Mutating an antibody Fv against ribosomal protein uS19c

An arginine on a short helix was the most distinctive residue of this site on small ribosomal subunit protein uS19c, meeting acidic side chains from both chains of the starting antibody Fv. All structures and binding changes described here were computed from modelled interfaces, and none was measured.

Target sequence: MTRSLKKGPFVADHLLKKIEDLNLKKEKKIIITWSRASTIVPTMIGHTIAVYNGQEHLPIYITDRMIGHKLGEFAPTRNFRGHTKSDKKSRR

Starting Fv: VH: EVQLVQSGAEVKKPGSSVKVSCKASGYTFTFSYMHWVRQAPGQGLEWIGEILANSGRAKYNQKFKDRATLTVDKSTSTAYMELSSLRSEDTAVYYCARTSILGPVTSPDVWGQGTLVTVSS VL: DIQMTQSPSSVSASVGDRVTITCKASQSVGDKRAWYQQKPGKSPKLLIYKGNNLQSGVPSRFSDSGSGTDFTLTISSLQPEDFATYFCQQDKRGTSTFGGGTKVEIK

Computed backbone of the complex, before any changes:
Amino acid sequence: MTRSLKKGPFVADHLLKKIEDLNLKKEKKIIITWSRASTIVPTMIGHTIAVYNGQEHLPIYITDRMIGHKLGEFAPTRNFRGHTKSDKKSRR
Amino acid sequence: EVQLVQSGAEVKKPGSSVKVSCKASGYTFTFSYMHWVRQAPGQGLEWIGEILANSGRAKYNQKFKDRATLTVDKSTSTAYMELSSLRSEDTAVYYCARTSILGPVTSPDVWGQGTLVTVSS
Amino acid sequence: DIQMTQSPSSVSASVGDRVTITCKASQSVGDKRAWYQQKPGKSPKLLIYKGNNLQSGVPSRFSDSGSGTDFTLTISSLQPEDFATYFCQQDKRGTSTFGGGTKVEIK
């Protein structure tokens, strides 16, 4: 079914399907997504989701404090690099 | 070294507002939550709220929701806590503390030095 | 709102003693709990997070045990540097509450 039939916060269909599949298999595989607008929901807790920021996918470990936030909130779009001691991205 | 450096002590009158700053260094500011916690003299710790540095989305202790405002300035790696309608019972040391979103530590592991706010008539 | 009751409010102890500090939460917080140490005039220091995970640099004499509603900080053999005030914290879903604190004093 299309996303228009869902109730509750937005979660992209492909992302929700991937999470549900991994939960059924009881696997913790890194999930790659471009869906910055998807809302973090309880079924995502404990997964690592790599979220596109315009240049790379940043891995984010999902915790309960993050529920209700959008994935893009944890993946800055400006290429900001603040880990000064280990920031390999500063070369840009 | 990871550091949080807070603004200096303030003396305020009842009914006024205070804005405490917390400047972060030595880590990626946008990959963190900043927490605000206060401690009245001789008392325990009281959580005010937290803010996600990248998005500016905040959560508040319900006690403070109508008077506290948490903000960030990403360009200066600085977090702010503003408390309005001050009363004498707001006299406390105000701390900022950060939690990295990169894990594995899930609780505030770096704390600022504290800012004494004294509210007196 | 999750309330945290910490006991005792103070304890007098000697170097080498086993010290226990208990927190009770008004509802289960699971492993969303932490312990802090605070010395006079200093900021709190994280000891234990997410149940029984020791923060880097914290000696193994500190431990957490118990359930999501009743949990205990144990100092297995008190050292001179452990005289301080201790706080439990819950942070379930990112909304935090601290216990009232326990002052550990030299006997």
């Amino acid at each position: 079914m299309t996303r228009s039939l869902k109730k509750g916060p937005f979660v992209a269909d492909h992302l929700l399907k991937k999470i549900e599949d991994l939960n059924l298999k009881k696997e913790k595989k890194i999930i790659i997504t471009w869906s910055r607008a998807s809302t973090i929901v309880p079924t995502m807790i404990g997964h690592t989701i790599a979220v596109y920021n315009g240049q790379e996918h940043l891995p984010i470990y999902i915790t309960d404090r993050m529920i209700g936030h959008k994935l893009g909130e944890f993946a800055p779009t400006r290429n900001f690099r603040g880990h000064t001691k280990s920031d390999k991205k500063s070369r840009r | 070294e990871v550091q949080l450096v807070q603004s200096g002590a303030e003396v305020k009158k009842p009914g006024s507002s205070v804005k405490v700053s917390c400047k972060a260094s030595g880590y990626t500011f946008t990959f963190s939550y900043m927490h605000w916690v206060r401690q009245a003299p001789g008392q325990g710790l009281e959580w005010i709220g937290e803010i996600l540095a990248n998005s500016g989305r905040a959560k508040y202790n319900q006690k403070f929701k109508d008077r506290a405002t948490l903000t960030v300035d990403k360009s200066t790696s600085t977090a702010y806590m503003e408390l309005s309608s001050l009363r004498s019972e707001d006299t406390a040391v105000y701390y900022c503390a950060r939690t990295s979103i990169l894990g594995p530590v899930t609780s505030p592991d770096v704390w600022g030095q504290g800012t004494l706010v004294t509210v007196s008539s | 709102d999750i309330q945290m009751t910490q006991s005792p409010s103070s304890v007098s102890a000697s170097v080498g003693d086993r010290v226990t500090i208990t927190c009770k939460a008004s509802q289960s917080v699971g492993d969303k709990r932490a312990w802090y140490q605070q010395k006079p005039g200093k900021s709190p220091k994280l000891l234990i997070y997410k149940g029984n995970n020791l923060q880097s640099g914290v000696p193994s004499r500190f431990s957490d045990s118990g359930s999501g509603t009743d949990f205990t900080l144990t100092i297995s053999s008190l050292q001179p540097e452990d005289f301080a005030t201790y706080f439990c914290q819950q942070d379930k879903r990112g909304t935090s509450t601290f216990g009232g604190g326990t002052k550990v004093e030299i006997k």

Numbering runs sequentially along each chain rather than by an antibody scheme, and Fv residues are marked heavy or light. The arginine, target Arg65, formed salt bridges with heavy Glu50 and light Asp91. Nearby, target Phe74 lay against heavy Tyr33, Leu52 and Ile101, while CDR-H2 reached target His69 and Glu73 and the light chain met target Asp64. Each step was made on the template, meaning the best design up to that point.

1. Of the template and the heavy Asn54Lys variant, the better predicted binder was the template, by a wide margin. This CDR-H2 asparagine had hydrogen-bonded to the backbone of target Glu73 and rested against target Pro76. The variant could not be placed reliably, but a long, charged lysine is plausibly a poor substitute for a short amide so close to the target backbone.

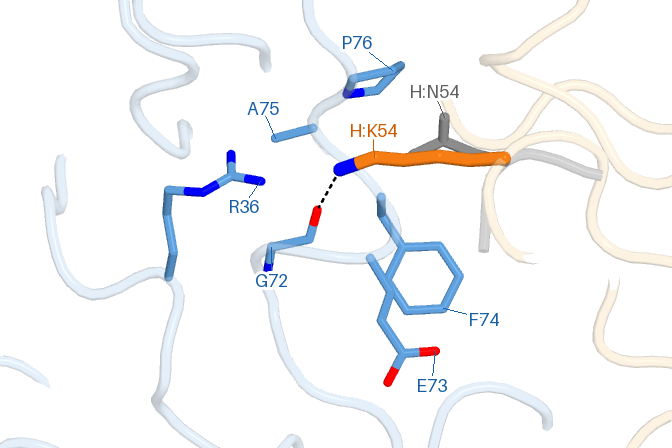
Heavy Asn54Lys, with the old side chain in gray, the new one in orange and target residues including Glu73, Phe74 and Pro76 in blue. These views use one predicted model apiece and draw its polar contacts as dashes; the text counts only contacts that most of the models share.

2. For heavy Arg57Gly, the computed verdict was unfavorable, and the template stayed. The CDR-H2 arginine had formed a salt bridge with target Glu73 and both packed against and hydrogen-bonded to target His69. Glycine made no lasting contact, and heavy Leu52 and Ser55 also lost their hold on target Glu73, suggesting that the arginine helped organize the loop. New packing between heavy Thr106 and target Tyr61 evidently did not compensate.

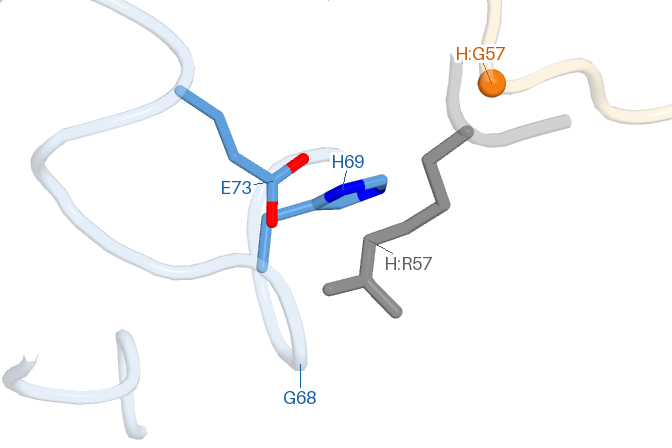
Heavy Arg57Gly beside target Gly68, His69 and Glu73.

3. Predicted binding after heavy Tyr33Asn was far worse than the template's. The CDR-H1 ring had lain against target Arg65 and Phe74, offering a broad surface suited to both an arginine and another aromatic. No trustworthy pose emerged for the variant, but asparagine was probably too small and polar to do that job.

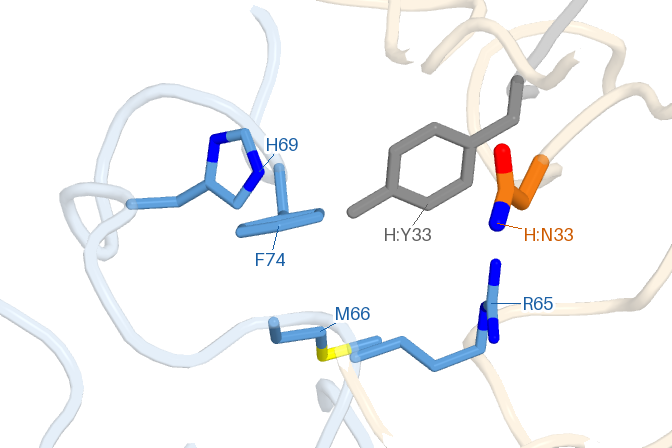
Heavy Tyr33Asn with target Arg65, Met66, His69 and Phe74.

4. Heavy Leu52Lys, Ile101Leu and Leu102Phe together were a large loss for modelled binding. Heavy Leu52 in CDR-H2 had touched target His69, Glu73 and Phe74. In CDR-H3, heavy Ile101 had also met target Phe74, while heavy Leu102 had no consistent partner. Both contacts with the phenylalanine may have suffered, but the variant's placement was uncertain and this step alone could not apportion blame.

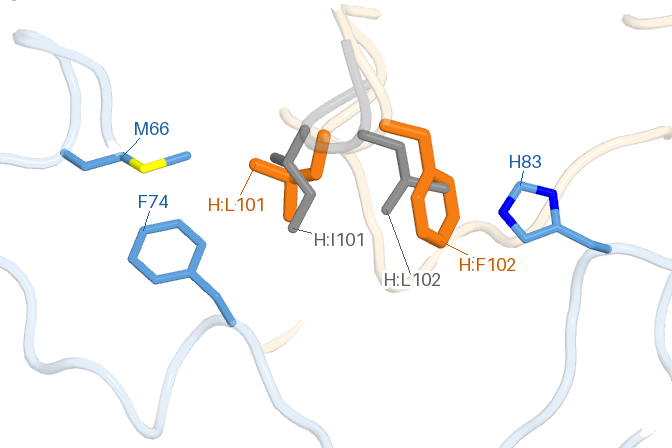
Heavy Ile101Leu and Leu102Phe, overlaid on the template's pose, with target Met66, Phe74 and His83.

5. With heavy Thr28His, Lys59Thr and Ile101Thr, predicted binding worsened. Heavy Thr28 had made no stable contact, heavy Lys59 had hydrogen-bonded to the backbone of target Arg65, and heavy Ile101 had leaned on target Phe74. Threonine lacks the reach of lysine and is more polar than isoleucine, so either replacement could have mattered. There was no dependable pose to check this against.

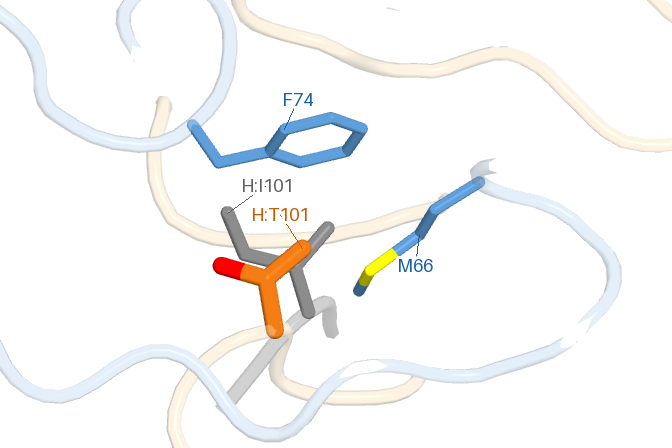
Heavy Ile101Thr next to target Met66 and Phe74.

6. The heavy Leu52Lys variant, now on its own, was predicted to perform far worse than the template. This mutation was therefore enough for a loss like that of step 4, though that did not clear its companions. The binding geometry was unresolved, but the likely problem was a charge introduced where leucine had covered the rings of target His69 and Phe74, even with target Glu73 nearby.

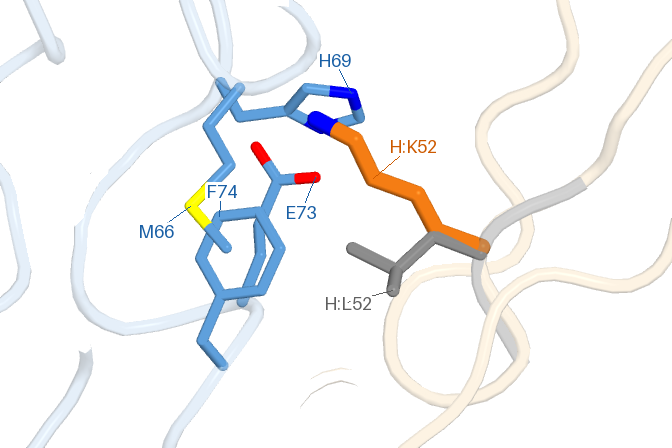
Heavy Leu52Lys, overlaid on the template's pose, among target Met66, His69, Glu73 and Phe74.

7. Between the template and a variant with heavy Asn54Ser, heavy Arg57Lys and light Arg93Asn, the model preferred the template. The original heavy residues had engaged target Glu73 through its backbone and its charge, respectively, while the backbone of light Arg93 in CDR-L3 had hydrogen-bonded to target Asp64. Serine stays polar and lysine stays positive, but both change reach and bonding geometry. With combined mutations and no secure pose, the cause remained open.

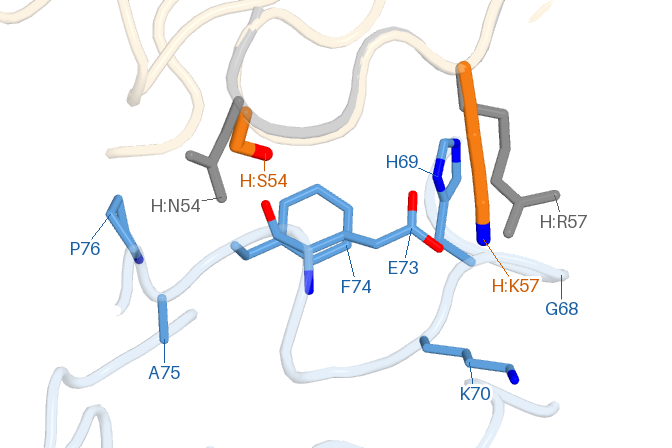
Heavy Asn54Ser and Arg57Lys, overlaid on the template's pose, near target His69, Glu73 and Pro76.

8. For heavy Tyr27Asn, the predicted verdict was favorable, and the variant became the template. Neither residue at this CDR-H1 position kept a steady contact with the target, so direct contacts did not explain the gain. Heavy Tyr33 did acquire a hydrogen bond to target His69, which may reflect the loop settling differently.

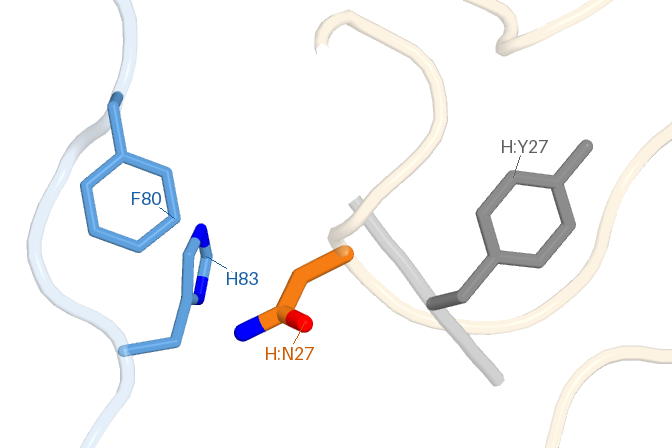
Heavy Tyr27Asn, with the earlier Fv overlaid on the new pose, shown with target Phe80 and His83.

9. Computed binding after heavy Tyr33Asp was far worse than that of the new template. Aspartate might look like a partner for target Arg65, but heavy Glu50 and light Asp91 already filled that role. The mutation removed the ring that met target Arg65 and Phe74, along with the group bonding to target His69. Although the variant had no reliable pose, lost ring packing would account for both this result and step 3.

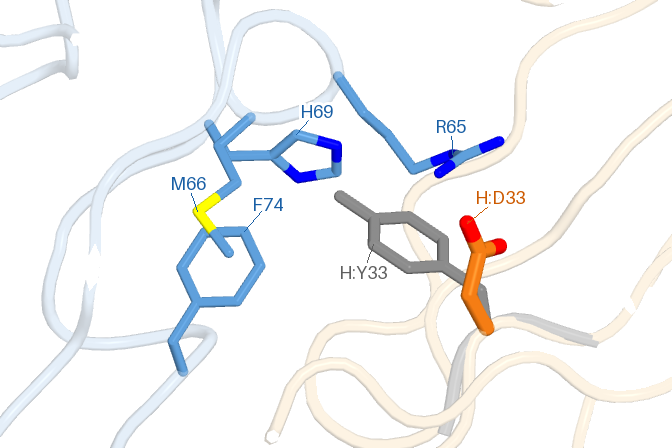
Heavy Tyr33Asp, overlaid on the template's pose, with target Arg65, Met66, His69 and Phe74.

10. Light Arg93Tyr was a large loss for predicted binding. In this template the arginine lay against target Asp64 as well as bonding to it through its own backbone. Tyrosine could in principle keep a backbone bond, so the loss pointed to the side chain: a rigid, neutral ring may suit this acidic spot less than a flexible cation. The model could not settle where the variant sat.

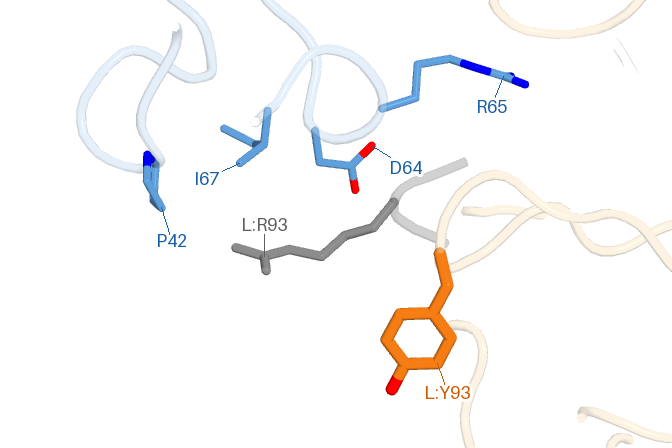
Light Arg93Tyr with target Pro42, Asp64, Arg65 and Ile67.

11. With heavy Tyr33Arg, Leu52Thr and Arg57Leu, modelled binding worsened sharply. The set put a positive charge where the ring had met target Arg65, added polarity beside target Phe74 and removed the salt-bridge partner of target Glu73. Each was a plausible liability, but none was isolated and no convincing pose was found.

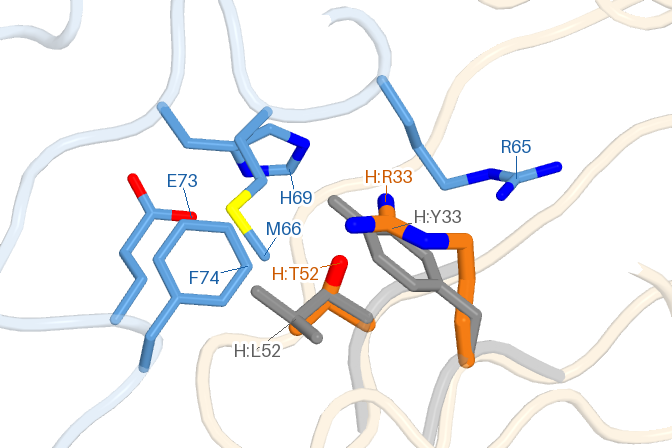
Heavy Tyr33Arg and Leu52Thr, overlaid on the template's pose, near target Arg65, His69, Glu73 and Phe74.

12. The variant with heavy Tyr33Phe, heavy Pro104Thr and light Lys92Tyr was predicted to outperform the template, and all three mutations were carried forward. Heavy Phe33 kept the packing on target Arg65 and Phe74 and rested against target His69 in place of the hydrogen bond, so the hydroxyl appeared dispensable. Heavy position 104 still had no regular contact, and light position 92 still only grazed target Asp64. Elsewhere, heavy Glu50 packed against target Arg65 and heavy Lys59 bonded to the backbone of target Ile67, although heavy Arg57 came near the like charge of target Lys70. No single mutation could be given the credit.

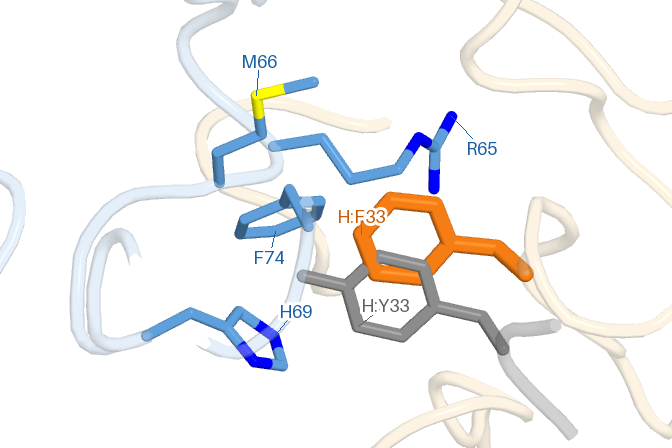
Heavy Tyr33Phe among target Arg65, Met66, His69 and Phe74.

13. Of the template and the light Lys32Tyr variant, neither was the clearly better predicted binder, so the lysine stayed. Both side chains at this CDR-L1 position lay against target Asp64. The pose shifted, and light Arg93 gained packing and a salt bridge with that aspartate, perhaps offsetting the removal of a nearby positive charge.

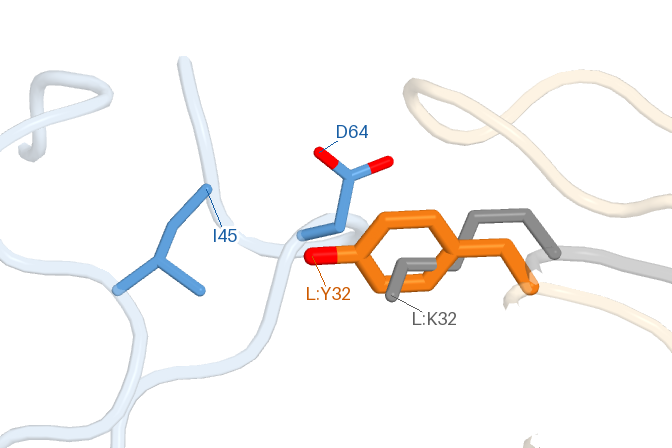
Light Lys32Tyr beside target Ile45 and Asp64.

14. For light Arg93Asp, the computed verdict was strongly unfavorable. The arginine's backbone bond to target Asp64 and its packing on target Ile67 both disappeared, and aspartate found no steady partner. The pose moved, bringing heavy His35 onto target Arg65 and separating heavy Arg57 from target Lys70, without rescuing the result. Repulsion from target Asp64 probably contributed, but neutral tyrosine had also fared badly, suggesting that the arginine itself was missed.

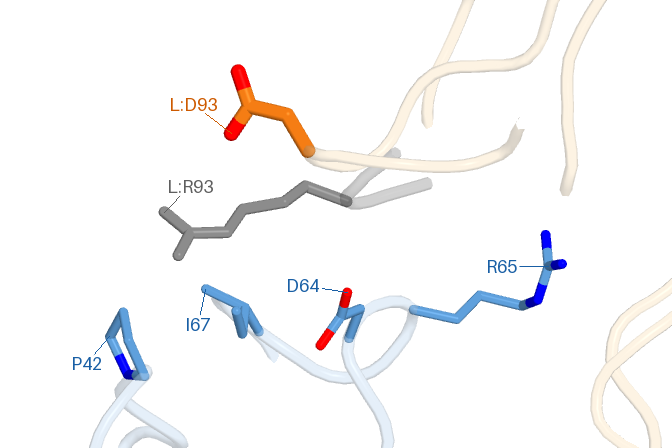
Light Arg93Asp with target Pro42, Asp64, Arg65 and Ile67.

15. Predicted binding after heavy Leu52Val was better than the template's, and the mutation was kept. Valine still touched target His69 and Phe74 but no longer reached target Glu73. Heavy Thr30 gained packing on target Pro76, and heavy His35 and light Asp91 on target Arg65, while heavy Phe33 lost its contact with target His69. Unlike lysine, valine kept this position nonpolar, and its smaller size may have let the surrounding residues sit closer.

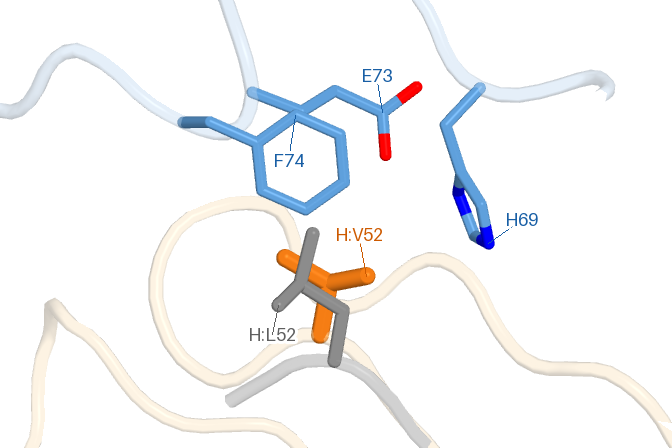
Heavy Leu52Val with target His69, Glu73 and Phe74.

The best design overall came from step 15 and carried heavy Tyr27Asn, Tyr33Phe, Leu52Val and Pro104Thr with light Lys92Tyr. It was predicted to bind far better than the starting Fv, and its interface was modelled with confidence.

Final Fv: VH: EVQLVQSGAEVKKPGSSVKVSCKASGNTFTFSFMHWVRQAPGQGLEWIGEIVANSGRAKYNQKFKDRATLTVDKSTSTAYMELSSLRSEDTAVYYCARTSILGTVTSPDVWGQGTLVTVSS VL: DIQMTQSPSSVSASVGDRVTITCKASQSVGDKRAWYQQKPGKSPKLLIYKGNNLQSGVPSRFSDSGSGTDFTLTISSLQPEDFATYFCQQDYRGTSTFGGGTKVEIK

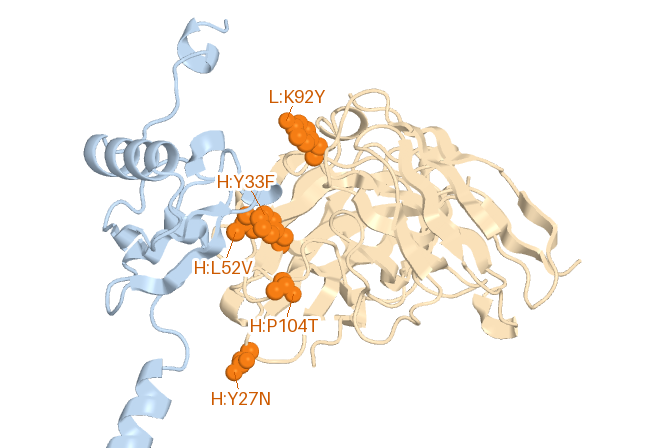
The whole final complex, with the target in pale blue, the Fv in pale orange and the side chains that differ from the start as orange spheres.

Taken together, the predictions favored a binder that surrounded target Arg65 and covered the neighboring Met66 and Phe74 with nonpolar side chains. Heavy Glu50 and light Asp91 supplied the salt bridges, although neither was tested by mutation. Heavy position 33 did best with an aromatic ring and heavy position 52 with a compact hydrophobic residue. Heavy Ile101 completed that patch, but was only ever changed alongside other residues.

Around this core, the predictions favored keeping heavy Asn54 at the backbone of target Glu73, heavy Arg57 over target His69 and Glu73, and light Arg93 against target Asp64 and Ile67. Light position 32 accepted lysine or tyrosine, and heavy position 27 preferred asparagine to tyrosine despite lacking a steady contact. They argued against small polar or charged residues at heavy 33, lysine at heavy 52 or 54, glycine at heavy 57, and tyrosine or aspartate at light 93.